The starting design is an 88-residue helical minibinder that sits against strands and loops of an XVIPCD domain-containing protein from Xanthomonadaceae. All structures and binding outcomes described here are computational estimates, and none has been measured.

Target sequence: SNPGFSPKSPLQQSIESTLDKTGLDPRKEGHPDHSLYRQIRDGVSAVDATHGRNFDETSERMTASLLATAKNSGLERVDHVVLGNPPANGSGQRMFVVQGELDNPAHLRASVAISEAVNTPVEQSLAKVEQISQAQQVAQQDHAQEQTRAAMRMS

Starting binder sequence: GLEFADFADRSRKALKKLYFANVAAIDTYGIETGKIVLKKLKGNIKEFRRMVKDPGSSKKDIQKLHDKISKQLENLNTAVKQLIAANQ

Structure prediction before any mutation:
């Protein structure tokens, strides 16, 4: 370990633990993924509406699955939610989340198989979101430490 | 001028081949996006050729379409690079 690194104070750890507990559900306004959740939920609702469907439990399951996939793929916002055609290989229809312009083929996108998403309980998908967020935080900390070590070697 | 249209048309054809060789079958929105963008790009190149040949065409309008085609090609090239990288 780096001998110049100071561990977090007990007060810092206590405050971070409190914030983690209050931020467990992206559906709540205080959660850091709440904005992303709302964008996806609104998009799923719009897709439901174009197909004559009311937003229901199936829609909540779709939203949570898409949130997990968006986070895993590195999307920071969702500008569009779109229904994809069934793949030629017969693997079933998918729902897509898109960051960027629809007519830019380089836009970021991610998807879930609709059959899997509608059969995955919301709580399972939200647990996956938490796991992805924790893994991303660890990766960011490792990257920052490596940049610091590289900078010290160059000096 | 017509040299740009020739470059753009050759680039469109090459990028089309690479795009569809590399987009995954489950990426159906990516497939449809590619089809739409390539159709629009083909049409824009055709219109650019027509405008360059027409002495009544506005230089400003020709430049705007040139820039639009250039951006479309840039976006397609970026997408192709991303798709090739994802397949490695």
């Amino acid at each position: 370990s780096n001998p110049g690194f100071s561990p977090k104070s007990p007060l810092q750890q206590s405050i971070e633990s409190t914030l983690d507990k209050t931020g467990l559900d992206p559906r709540k306004e205080g959660h850091p993924d709440h904005s992303l959740y709302r964008q996806i939920r609104d998009g799923v609702s719009a897709v439901d509406a174009t197909h004559g469907r009311n937003f229901d439990e199936t829609s909540e399951r779709m939203t949570a699955s898409l949130l997990a996939t968006a986070k895993n793929s590195g999307l920071e916002r969702v500008d569009h939610v779109v229904l994809g055609n069934p793949p030629a290989n017969g693997s079933g229809q998918r729902m897509f989340v898109v960051q960027g312009e629809l007519d830019n083929p380089a836009h970021l996108r991610a998807s879930v198989a609709i059959s899997e998403a509608v059969n995955t309980p919301v709580e399972q998908s939200l647990a996956k979101v938490e796991q992805i967020s924790q893994a991303q935080q660890v990766a960011q900390q490792d990257h920052a430490q490596e940049q610091t070590r590289a900078a010290m070697r160059m000096s | 001028g017509l040299e740009f249209a020739d470059f753009a048309d050759r680039s469109r054809k090459a990028l089309k081949k690479l795009y569809f060789a590399n987009v995954a079958a489950i990426d159906t929105y990516g497939i449809e996006t590619g089809k739409i963008v390539l159709k629009k790009l083909k049409g824009n190149i055709k219109e650019f050729r027509r405008m360059v040949k027409d002495p009544g065409s506005s230089k400003k309008d020709i430049q705007k379409l040139h820039d639009k085609i250039s951006k479309q090609l840039e976006n397609l090239n970026t997408a192709v690079k991303q798709l090739i990288a994802a397949n490695q």

Binder Tyr29, early in helix 2, lies on a largely hydrophobic target patch formed by Val82, Phe96, Val98, Leu102 and His107. Just before it, binder Asp27 forms a salt bridge with target Arg109, and binder Thr28 hydrogen-bonds to the backbone of target Asn85. Side chains from all three binder helices gather around the target loop bearing Pro105 and Ala106. Each design is compared with the template, the best design so far, which is initially this one.

Val37Phe replaces a helix 2 valine that rests against target Pro105. By the model, the design is far less likely to bind. It has no reliable placement on the target, possibly because the ring is too large for the space beside the proline.

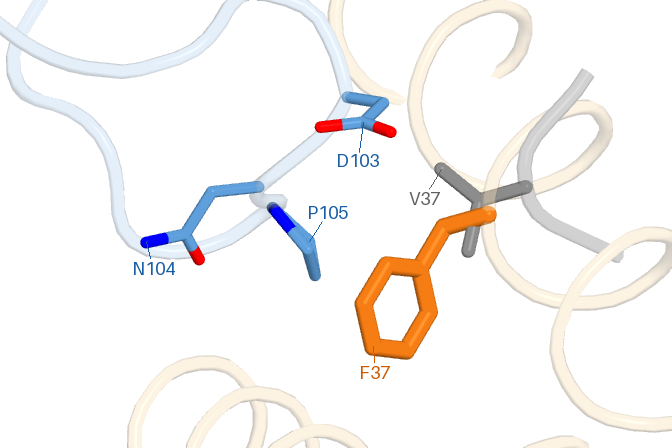
Val37Phe near target Asp103, Asn104 and Pro105, with the old side chain gray, the new one orange and target residues blue. In every panel, a dashed line is a polar contact in that particular model; some don't hold up in repeat predictions, and the text doesn't count them.

Ala79Val enlarges a helix 3 residue that touches target Pro105 and Ala106. Predicted binding becomes much less likely. No dependable complex emerges, which suggests that the helix lies too close to this loop to admit a branched side chain.

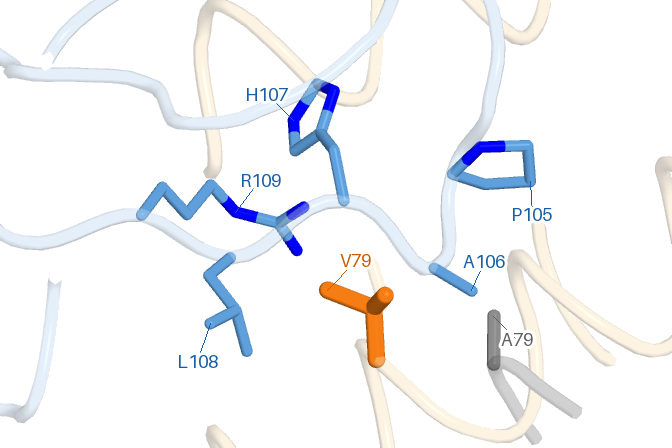
Ala79Val overlaid on the template's pose, beside target residues Pro105 through Arg109.

Ile26Ala shortens a binder loop residue that lies against target Pro87 and Arg94. The model rates this design less likely to bind. Alanine only grazes those residues and target Phe96, and binder Leu76 loses contact with target Pro105. The cost probably reflects packing removed with nothing offered in exchange.

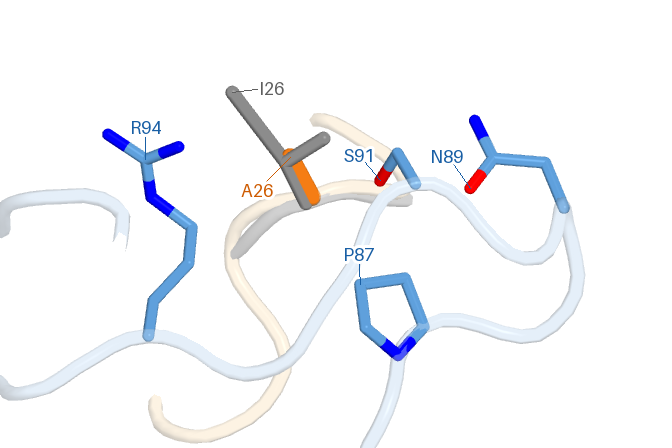
Ile26Ala with target Pro87, Asn89, Ser91 and Arg94.

Tyr29His changes the ring that covers target Val82, Phe96, Val98, Leu102 and His107. This design is more likely to bind, by the model, and becomes the template. Histidine gives up Leu102, keeps the other contacts and hydrogen-bonds to target His107. A compact polar ring may suit a hydrophobic patch with a polar partner at its edge.

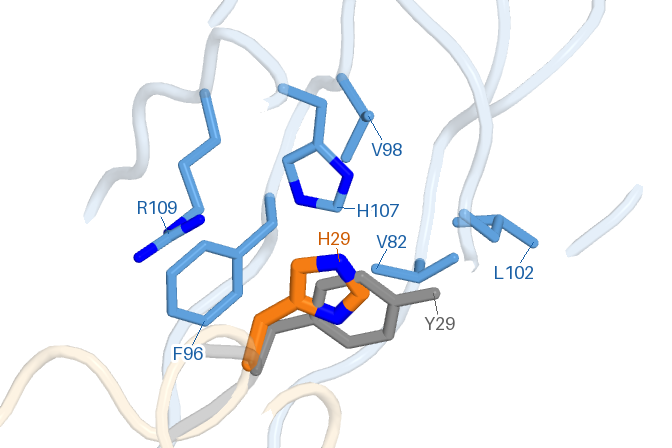
Tyr29His among target Val82, Phe96, Val98, Leu102 and His107.

Leu18Gln/Ala25Glu alters a helix 1 leucine with no lasting target contact and a loop alanine that brushes target Pro87, Ala88 and Asn89. The predicted likelihood of binding rises, and both substitutions are carried forward. Binder Glu25 lies against target Asn89, binder Asp27 gains packing against target Arg109, and binder Gln18 stays off the interface. Glutamate's longer reach may help, although neither substitution is tested alone.

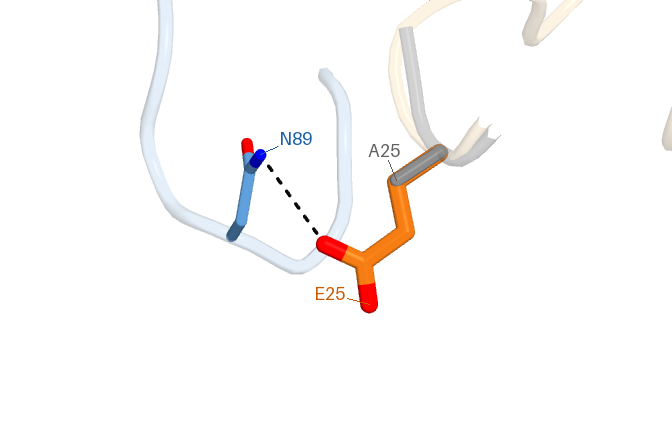
Ala25Glu beside target Asn89.

Tyr19Arg/Glu32Arg replaces a helix 1 tyrosine resting on target Pro105 and a helix 2 glutamate that skims target Asn85. The model finds binding far less likely and cannot settle on an arrangement. Added positive charge near target Arg109 could be responsible, but the two effects cannot be separated.

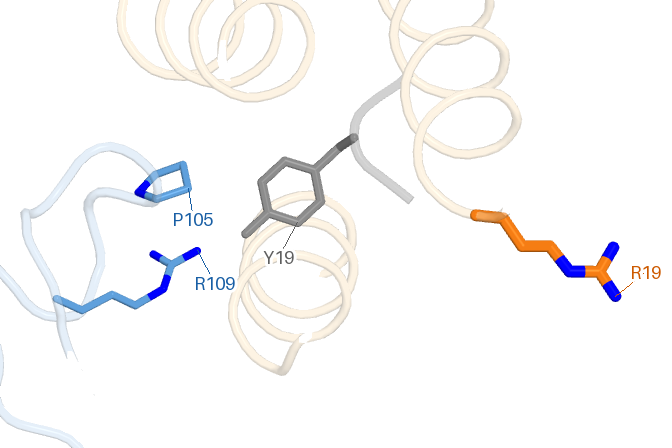
Tyr19Arg overlaid on the template's pose, with target Pro105 and Arg109.

In Gly30Leu/Thr78Lys, the original helix 2 glycine lightly touches target Arg109, and the helix 3 threonine contacts target Ala106. The design is predicted to be much less likely to bind. Binder Leu30 meets target Pro105 and Arg109, binder Lys78 keeps target Ala106, and binder His29 picks up contact with target Val98. These contacts do not explain the drop.

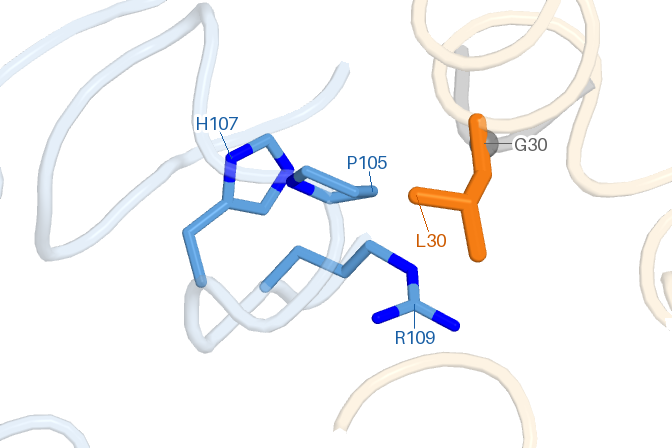
Gly30Leu with target Pro105, His107 and Arg109.

Ala21Glu puts a charge at a helix 1 position that has no persistent contact with the target. Binding is less likely, by the model. The glutamate makes no lasting contact either, so the interface offers no explanation.

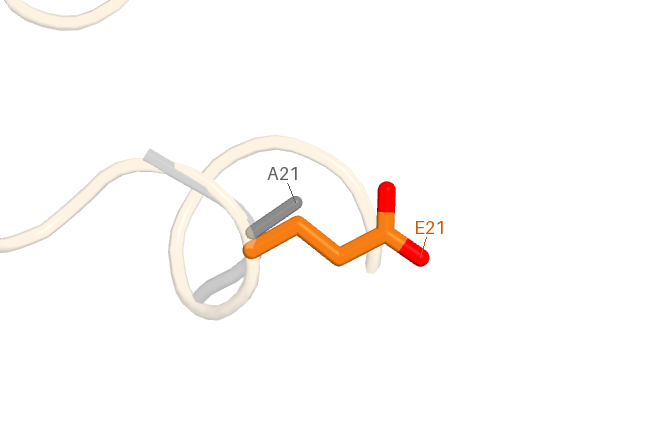
Ala21Glu, with no target residue near enough to draw.

Glu25Ser/Asn75Ser shortens two binder side chains, one in the loop against target Asn89 and one in helix 3 against target Asn104. The computed chance of binding falls steeply. No trustworthy pose remains, perhaps because serine cannot reach one or both partners.

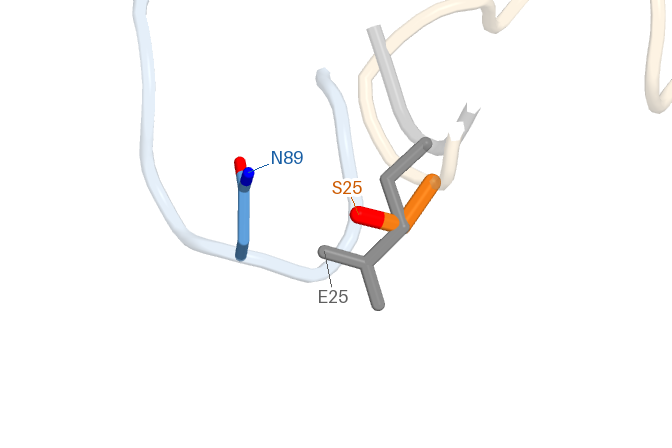
Glu25Ser overlaid on the template's pose, beside target Asn89.

Thr28Asp replaces the helix 2 threonine that hydrogen-bonds to the backbone of target Asn85 and rests against that residue and target Pro87. By the model, this design is far less likely to bind. Aspartate touches target Gly84, Asn85 and Phe96 but loses the hydrogen bond and the Pro87 contact. Those losses, together with a charge beside a hydrophobic ring, are the probable cause.

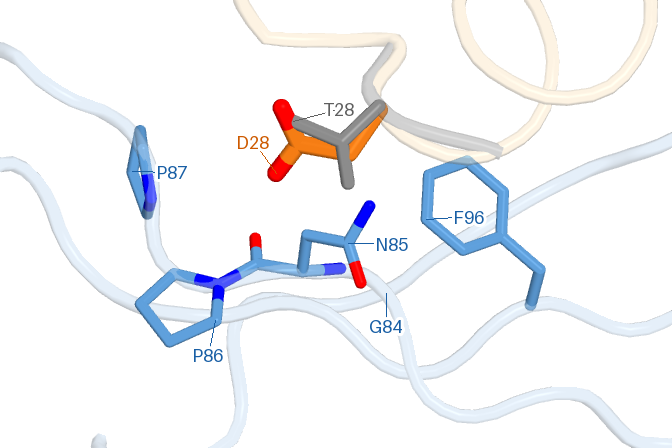
Thr28Asp with target Gly84, Asn85, Pro86, Pro87 and Phe96.

Asp27Val substitutes the loop aspartate that lies along target Arg109 and forms a salt bridge with it. Modelled binding becomes much less likely. The binder cannot be placed with confidence, consistent with a need for the charge pair, which valine cannot form.

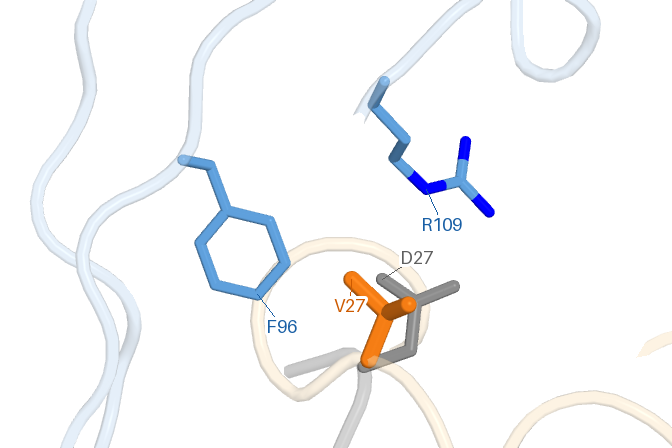
Asp27Val overlaid on the template's pose, with target Phe96 and Arg109.

Tyr19Phe removes the hydroxyl from the helix 1 ring that contacts target Pro105. The model finds the design about as likely to bind, and the template stays. Phenylalanine only brushes the proline, while binder Thr33 gains contact with target His107. The hydroxyl therefore appears dispensable.

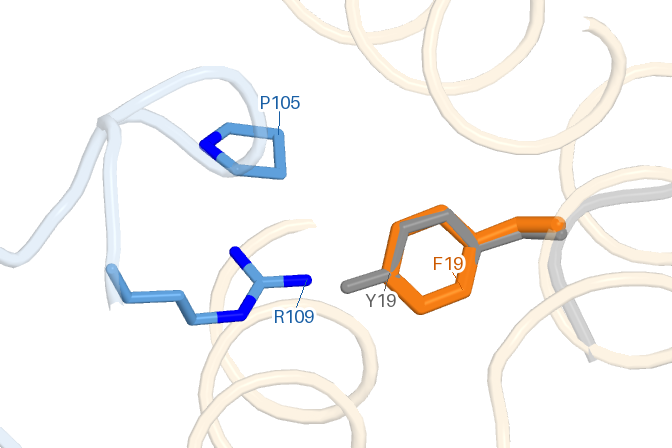
Tyr19Phe beside target Pro105 and Arg109.

Ala79Arg puts a long, charged side chain where alanine meets target Pro105 and Ala106. Binding is far less likely in the prediction, which yields no reliable complex. Valine and arginine differ in chemistry but both exceed alanine in size, so limited room is the simplest inference.

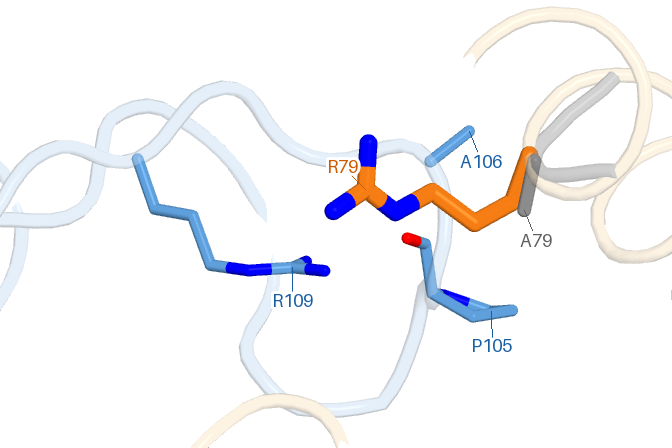
Ala79Arg overlaid on the template's pose, with target Pro105, Ala106 and Arg109.

Ile26Asp/Glu74Gln changes the loop isoleucine, which in the template touches target Arg94, and a helix 3 glutamate with no stable target contact. The model rates the design more likely to bind, and it becomes the template. Binder Asp26 contacts target Pro87 and Arg94, binder Gln74 remains off the interface, and binder Asp27 loses packing on target Arg109 while keeping its salt bridge. A carboxylate plausibly complements Arg94, although no salt bridge appears there and Glu74Gln may contribute.

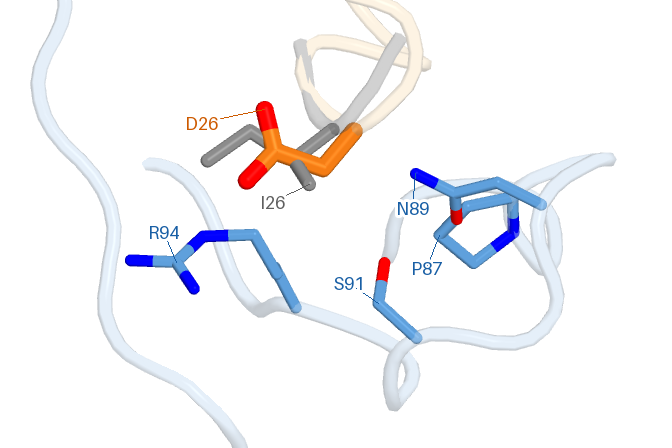
Ile26Asp with target Pro87, Asn89, Ser91 and Arg94.

Asp26Glu/His29Ile lengthens the acid beside target Pro87 and Arg94 and replaces the histidine now on target Val82, Phe96 and His107. The predicted likelihood of binding is essentially unchanged, so neither substitution is kept. Binder Glu26 retains only Arg94, and binder Ile29 covers target Val82, Gly84, Phe96 and Arg109. Binder Thr33 gains a hydrogen bond to the backbone of target Leu102, while binder Val37 loses target Asp103. The gains and losses may cancel.

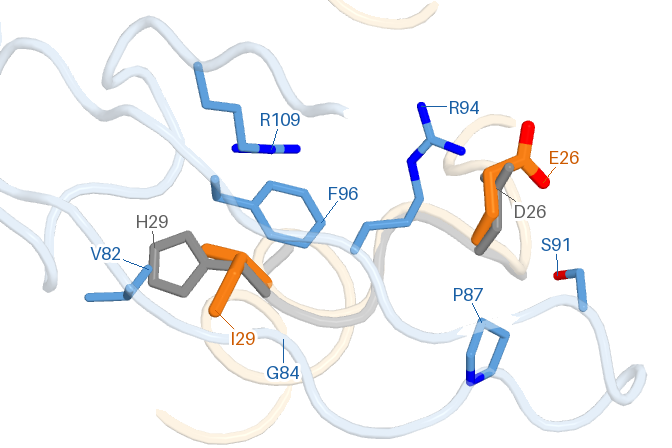
Asp26Glu/His29Ile with target Val82, Gly84, Pro87, Arg94, Phe96 and Arg109.

Asp26Tyr/Leu76Ile replaces the same aspartate, beside target Pro87 and Arg94, and a helix 3 leucine on target Pro105. This design is less likely to bind, by the model. The tyrosine touches only Arg94, and the isoleucine scarcely reaches Pro105. The lost negative charge or the looser packing could account for the decline.

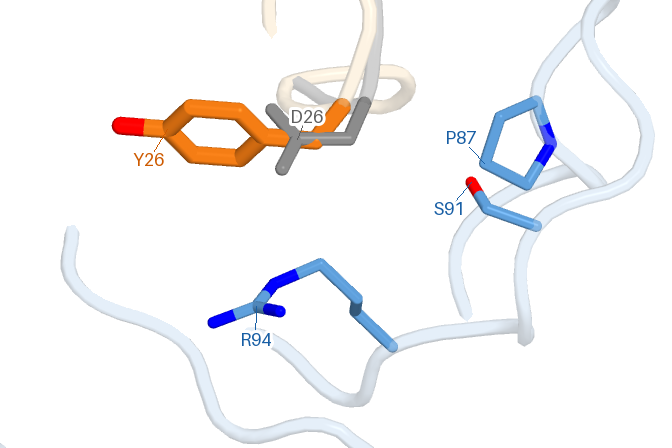
Asp26Tyr with target Pro87, Ser91 and Arg94.

Tyr19Phe/Glu32His alters the tyrosine on target Pro105 and the glutamate that grazes target Asn85. The model judges binding less likely. Both new side chains touch those partners only lightly, and binder Thr33 gains target His107. Since Tyr19Phe alone is neutral on an earlier template, suspicion falls on Glu32His, perhaps through its loss of charge, though the contacts show no cause.

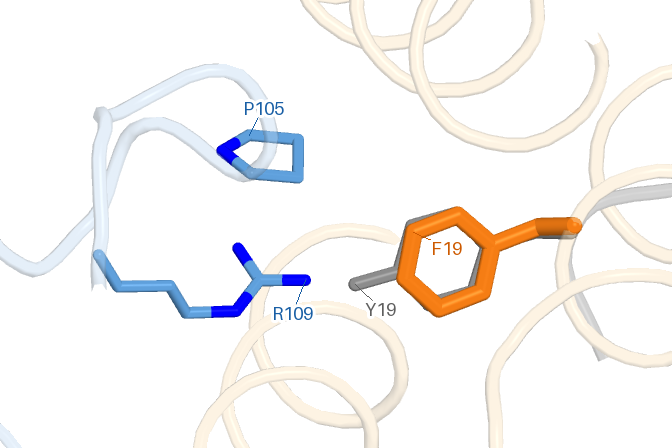
Tyr19Phe with target Pro105 and Arg109.

Asn75Gln/Leu76Ile changes neighbors in helix 3 that contact target Asn104 and Pro105, respectively. Binding is predicted to be about equally likely, and the template is retained. The glutamine reaches both target residues while the isoleucine only skims Pro105, so one may compensate for the other.

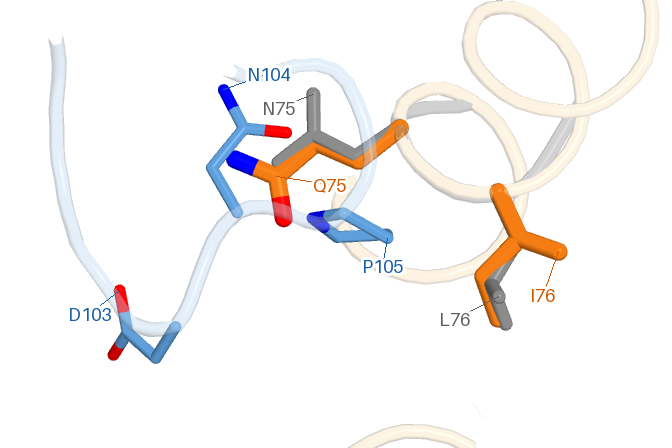
Asn75Gln/Leu76Ile beside target Asp103, Asn104 and Pro105.

The best design overall carries Leu18Gln/Ala25Glu/Ile26Asp/Tyr29His/Glu74Gln. By the model, it is far more likely to bind than the starting design, and its interface is predicted with confidence.

Final binder sequence: GLEFADFADRSRKALKKQYFANVAEDDTHGIETGKIVLKKLKGNIKEFRRMVKDPGSSKKDIQKLHDKISKQLQNLNTAVKQLIAANQ

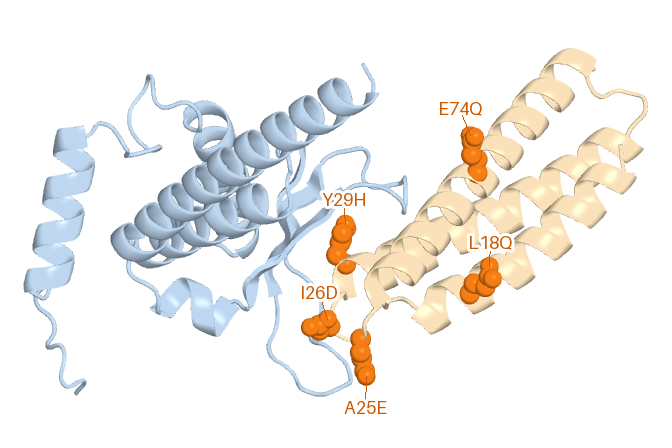
The final complex, with the target pale blue, the binder pale orange and side chains that differ from the start as orange spheres.

The predictions favor a binder with an acidic loop leading into helix 2. Binder Asp27 pairs with target Arg109 and binder Thr28 bonds to the backbone of target Asn85, and the single substitution tried at each is very costly. Binder Glu25 and Asp26 extend this surface to target Asn89, Pro87 and Arg94, although each is favored only as part of a pair of substitutions. At binder position 29, over target Val82, Phe96 and His107, histidine is preferred to tyrosine, and isoleucine is tolerated alongside Asp26Glu.

Around target Pro105 and Ala106, the predictions favor a close, mostly nonpolar fit, with binder Ala79 kept small, Val37 kept compact and an aromatic ring at position 19. Conservative changes at binder positions 75 and 76 are tolerated together. The changes to avoid are added bulk at binder positions 37 and 79, alanine at 26, valine at 27, and an acid at 21 or 28, so negative charge is not favored everywhere. Both designs that add basic residues at 19 and 32 or at 78, the latter together with Gly30Leu, are also strongly disfavored, as is shortening positions 25 and 75 together.